The target is a DUF3883 domain-containing protein from Bacteroidota.

Target sequence: MLEELKYFKLAKELNDEHHDLLIEKKLHFRGNKNSVSLISLAKETAEKGVPNIKEKEKAESILHNQIILEEPKRDTPEKVLQAWIILDAMRNNGKLPFKENLTFITSELVFANKEEYQLSKPNRDIRNDVLAIDNDNNLCIIELKYSRVNEVKKQTIEFEKVVKNETEFFHQLVLLYTNQKWNGSIRKIAVWPNTKGKARTQEYADVEEVNYSQNGNDFSF

Starting minibinder sequence: MWYDYLNRLSEADKELFQDFLNGRYRAWRREERAAGRGGESDIPEADLDRLVRQAIAELERAKQ

All structures and binding outcomes here are predictions from modeled complexes, not measurements.

## Trial 1: Q18N

Problem: Is Q18N, in binder helix 2, predicted to improve on the starting sequence?

Solution: Yes, greatly. Glutamine hydrogen-bonds to the backbone of target I68, while the shorter asparagine bonds to the backbone of target N65. Its reach may suit this stretch of backbone better. The variant becomes the parent sequence, on which further mutations are made.

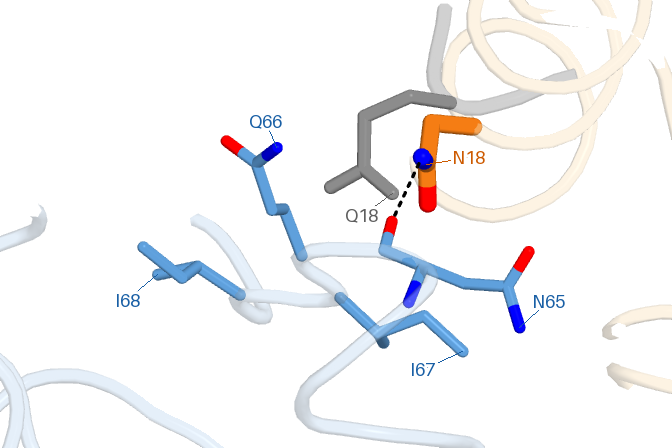
Q18N near target N65, Q66, I67 and I68, with the old side chain gray, the new one orange and target residues blue. Dashes in these pictures mark polar contacts in a single prediction; the description keeps to bonds found in a majority of the models.

## Trial 2: N7D+E40R

Problem: Does N7D+E40R enhance predicted binding?

Solution: No, it reduces it sharply. In the parent sequence, binder N7 in helix 1 hydrogen-bonds to target S61 and N65, while binder loop residue E40 has no lasting contact. The variant cannot be placed reliably on the target, and neither charge change can be blamed alone.

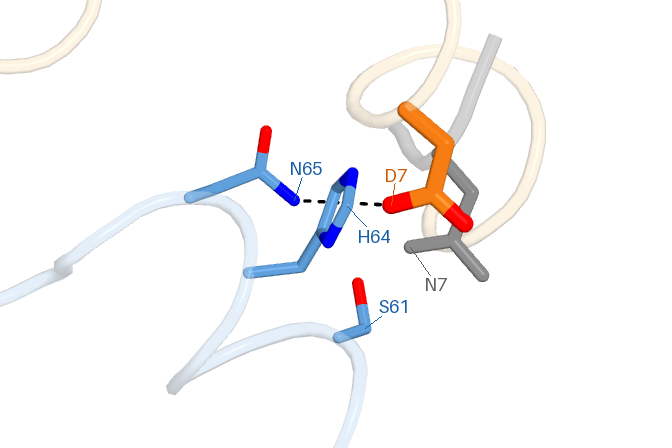
N7D near target S61, H64 and N65.

## Trial 3: Y25K

Problem: Is Y25K a help, a hindrance or neither for predicted binding?

Solution: A major hindrance. Binder Y25, in helix 2, lies against target L69, E70 and E71 and hydrogen-bonds to E71. With lysine, no dependable complex emerges. A positive charge apparently cannot replace the ring's broad surface and hydroxyl, even beside two glutamates.

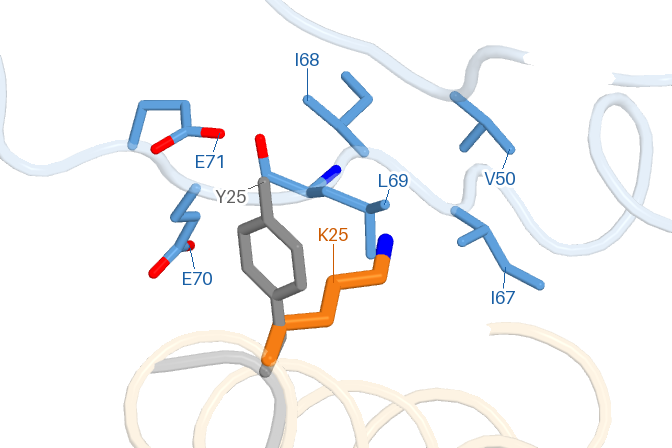
Y25K overlaid on the parent's pose, near target L69, E70 and E71.

## Trial 4: K14D

Problem: Would K14D strengthen the binder's modeled grip?

Solution: No, it weakens it. Both residues touch target N65 from helix 2, and binder W2 even gains contact with target I62. The contacts do not explain the loss.

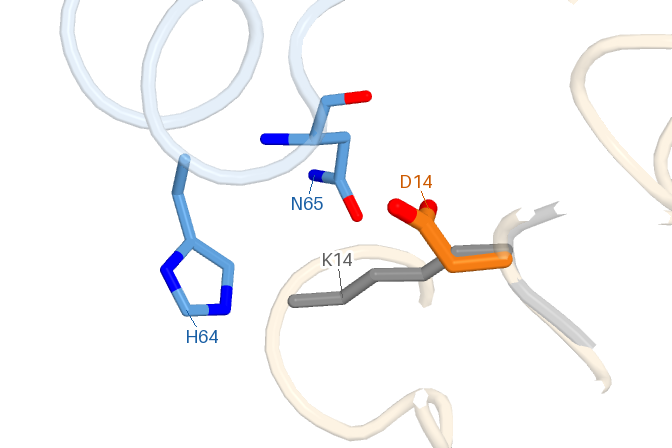
K14D near target H64 and N65.

## Trial 5: Y3T+N22Q

Problem: Is Y3T+N22Q predicted to improve on the parent sequence?

Solution: Yes, and both mutations are carried forward. In helix 1, threonine keeps contact with target K58 and S61 but gives up tyrosine's packing against E57 and hydrogen bond to E55. In helix 2, glutamine keeps the packing and backbone hydrogen bond at target E70 but drops the bond to the I68 backbone. Binder W2 gains contact with target I62, and binder N7 loses its bond to target N65. Neither mutation can be credited alone.

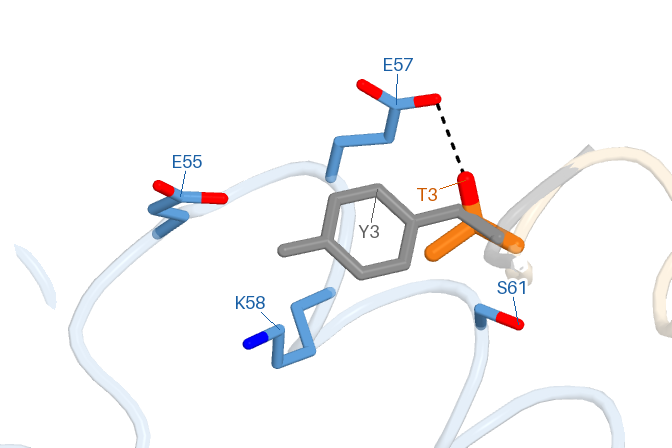
Y3T near target E55, E57, K58 and S61.

## Trial 6: T3Y+N18L

Problem: Does T3Y+N18L enhance computed binding?

Solution: No, it reduces it. Tyrosine recovers its contacts with target E55 and E57, and binder N7 again bonds to target N65. Leucine, however, trades asparagine's hydrogen bond to the target N65 backbone for packing against I67. This trial alone cannot separate the two effects.

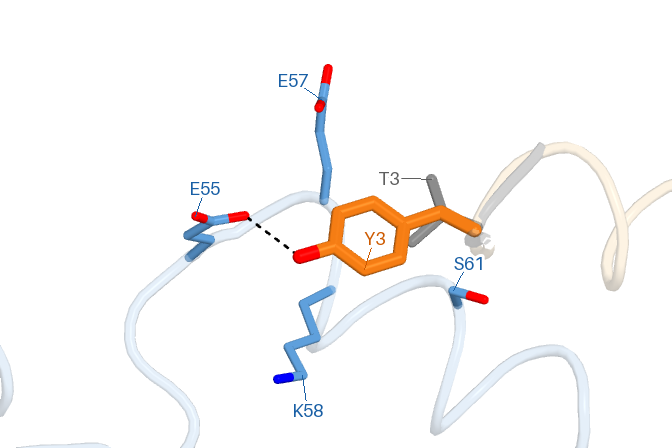
T3Y near target E55, E57, K58 and S61.

## Trial 7: N18L

Problem: Does N18L alone help or hinder predicted binding, or do neither?

Solution: It hinders it. Leucine again rests against target I67, and its side chain cannot hydrogen-bond to the N65 backbone. That bond seems to be worth more than the new nonpolar contact, even though binder N7 regains its own bond to target N65.

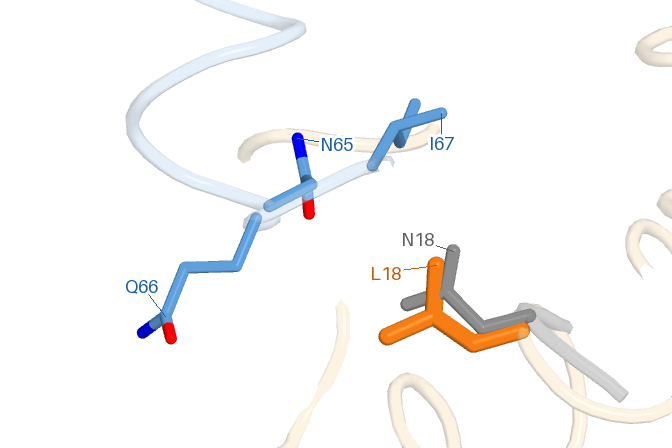
N18L near target N65, Q66 and I67.

## Trial 8: E45Y

Problem: Would E45Y be expected to tighten the binder's hold?

Solution: No, the predicted hold is much weaker. Binder E45, in helix 3, forms a salt bridge with target K58, whereas the tyrosine variant has no trustworthy placement. Lost charge, added bulk or both may be responsible.

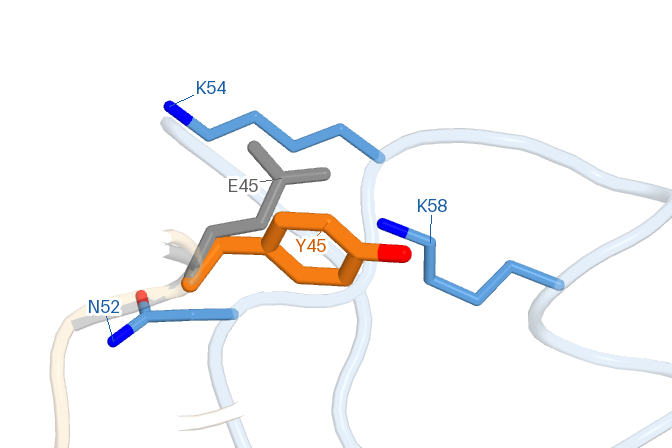
E45Y overlaid on the parent's pose, near target N52, K54 and K58.

## Trial 9: E45T

Problem: Is E45T a predicted improvement on the parent sequence?

Solution: No, it is a step backward. The salt bridge to target K58 gives way to a hydrogen bond with the backbone of target N52. Since a small neutral residue also falls short, the negative charge itself probably matters.

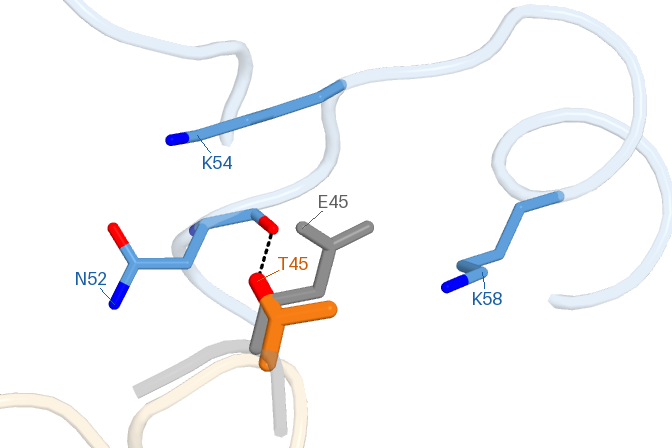
E45T near target N52, K54 and K58.

## Trial 10: D49Y

Problem: Does D49Y enhance modeled binding?

Solution: No, it reduces it greatly. Binder D49, one turn along helix 3 from E45, also forms a salt bridge with target K58. With tyrosine, the binder's position becomes uncertain. The lysine may need both acidic partners, though the large ring could also fit poorly.

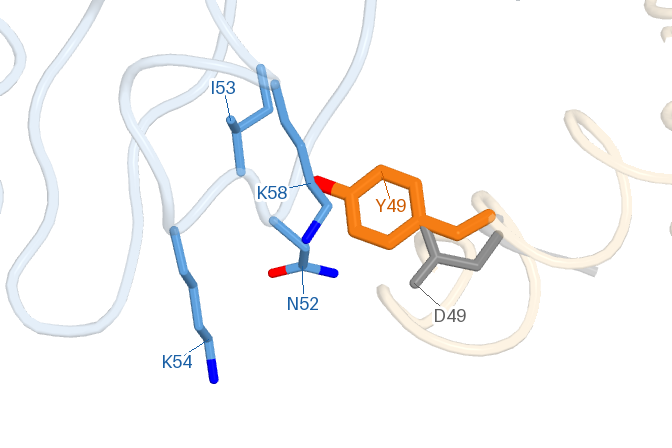
D49Y near target N52, I53, K54 and K58.

## Trial 11: T3L

Problem: What is the verdict on T3L for predicted binding: help, hindrance or neither?

Solution: A large hindrance. Leucine keeps threonine's contacts with target K58 and S61 and adds E57. Binder R26 gains a salt bridge with target E70, while binder W2 loses contact with target I62. That loss, or a greasy side chain among polar neighbors, may contribute, but the contacts do not clearly explain so large a drop.

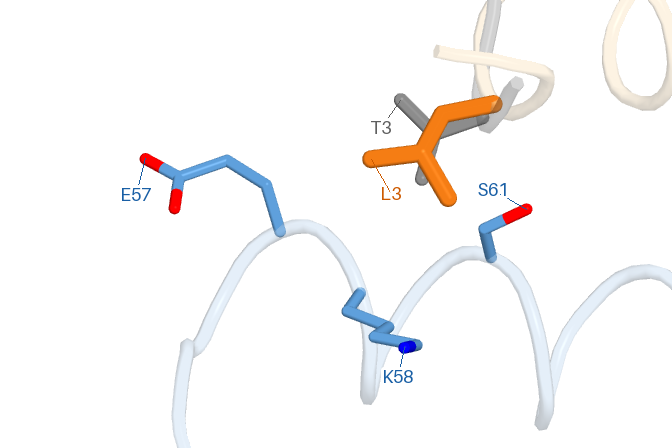
T3L near target E57, K58 and S61.

## Trial 12: E45K

Problem: Would E45K strengthen the computed grip on the target?

Solution: No, it weakens it severely. Lysine replaces an acidic partner of target K58 with a like charge, and no convincing bound arrangement is found. Repulsion is plausible, and all three replacements at this position point to a preference for negative charge.

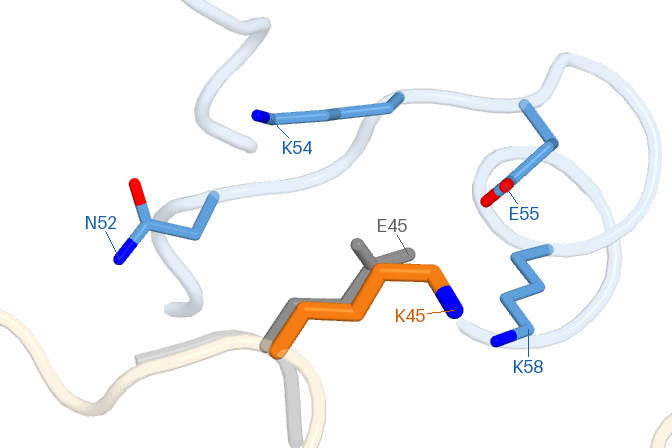
E45K overlaid on the parent's pose, near target N52, K54, E55 and K58.

## Trial 13: L48F

Problem: Is L48F predicted to improve on the parent sequence?

Solution: Yes, by a wide margin. From helix 3, leucine only grazes target V50 and L69, whereas phenylalanine packs against V50, I62, I67 and L69. The larger ring probably fills a hydrophobic patch that leucine leaves partly uncovered. L48F joins the parent sequence.

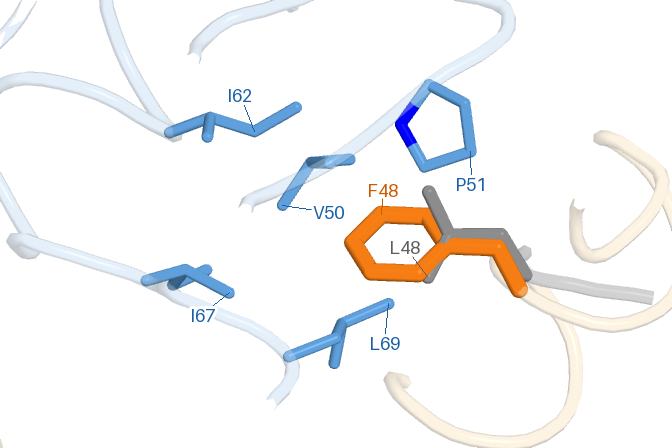
L48F near target V50, P51, I62, I67 and L69.

## Trial 14: I43V

Problem: Does I43V enhance predicted binding?

Solution: No, it is essentially unaltered, and isoleucine stays. At this binder loop position, both residues rest against target P51 and use their backbone to hydrogen-bond to target N52. Neither contact appears to need isoleucine's extra carbon.

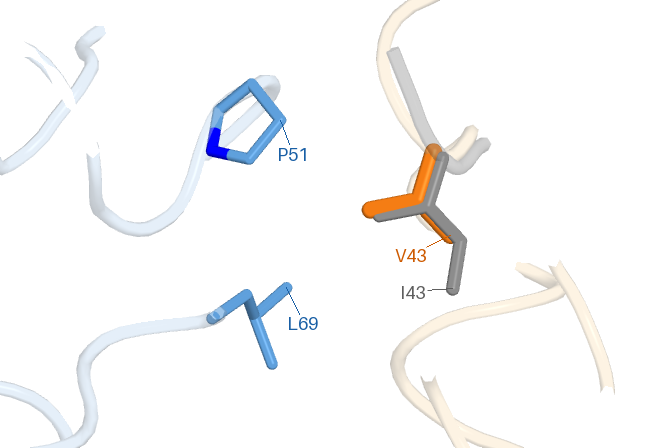
I43V near target P51 and L69.

## Trial 15: N7Q

Problem: Is N7Q a help, a hindrance or neither for modeled binding?

Solution: Neither, really, and it is not kept. Asparagine hydrogen-bonds to target S61, while the longer glutamine finds no consistent partner. That bond seems to contribute little in this parent sequence.

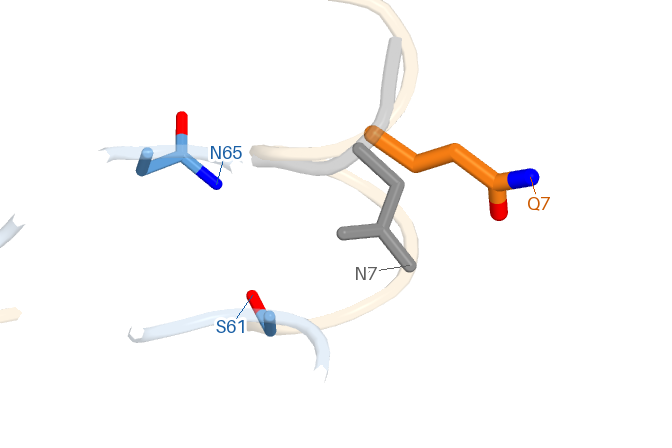
N7Q near target S61 and N65.

## Trial 16: P44D

Problem: Would P44D strengthen the binder's predicted grip?

Solution: No, it stays roughly where it was, and proline remains. Either residue only brushes target N52 from the binder's loop. In the variant, binder E45 sits near the like-charged target E55, with no evident net cost.

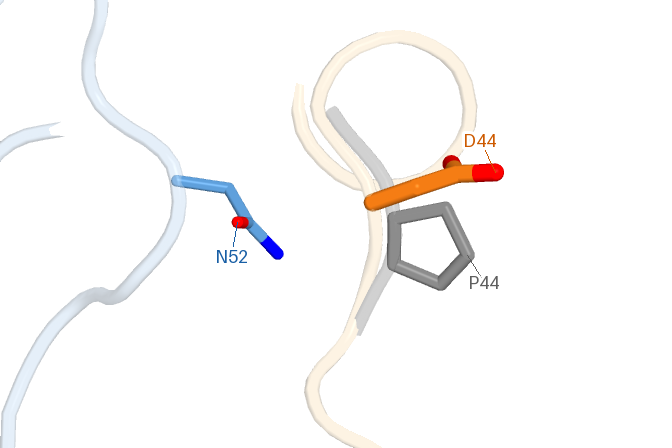
P44D near target N52.

## What the predictions favor

The best design comes from trial 13 and carries Y3T+Q18N+N22Q+L48F. It is predicted to bind far better than the starting sequence, and its interface is modeled with confidence.

Final sequence: MWTDYLNRLSEADKELFNDFLQGRYRAWRREERAAGRGGESDIPEADFDRLVRQAIAELERAKQ

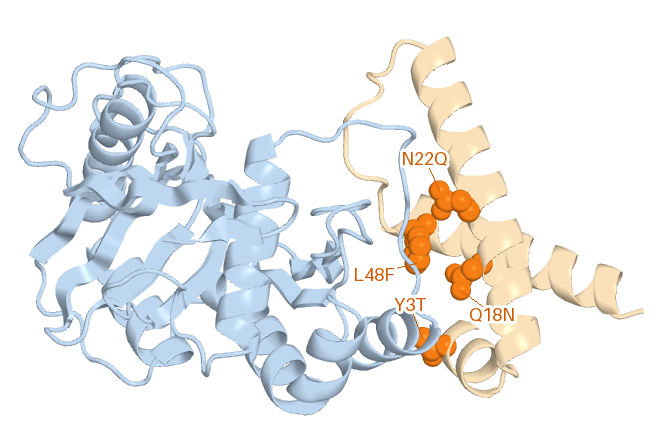
The final complex, with the target pale blue, the binder pale orange and side chains that differ from the start as orange spheres.

The predictions favor a well-filled hydrophobic patch flanked by specific polar contacts. An aromatic ring at binder position 48 covers target V50, I62, I67 and L69, with binder W2, F17 and L21 touching parts of the same patch. Acidic residues at binder positions 45 and 49 pair with target K58. Binder Y25 lies along target L69 and E71, while binder R29 and R33 form salt bridges with that glutamate. A short amide at binder position 18 suits the target N65 backbone, and binder T3 and Q22 are favored as a pair.

The predictions disfavor removing either acid facing target K58, or giving the binder lysine at 25, leucine at 3 or 18, aspartate at 14, or N7D+E40R. The binder mutations I43V, N7Q and P44D are tolerated but bring no predicted gain.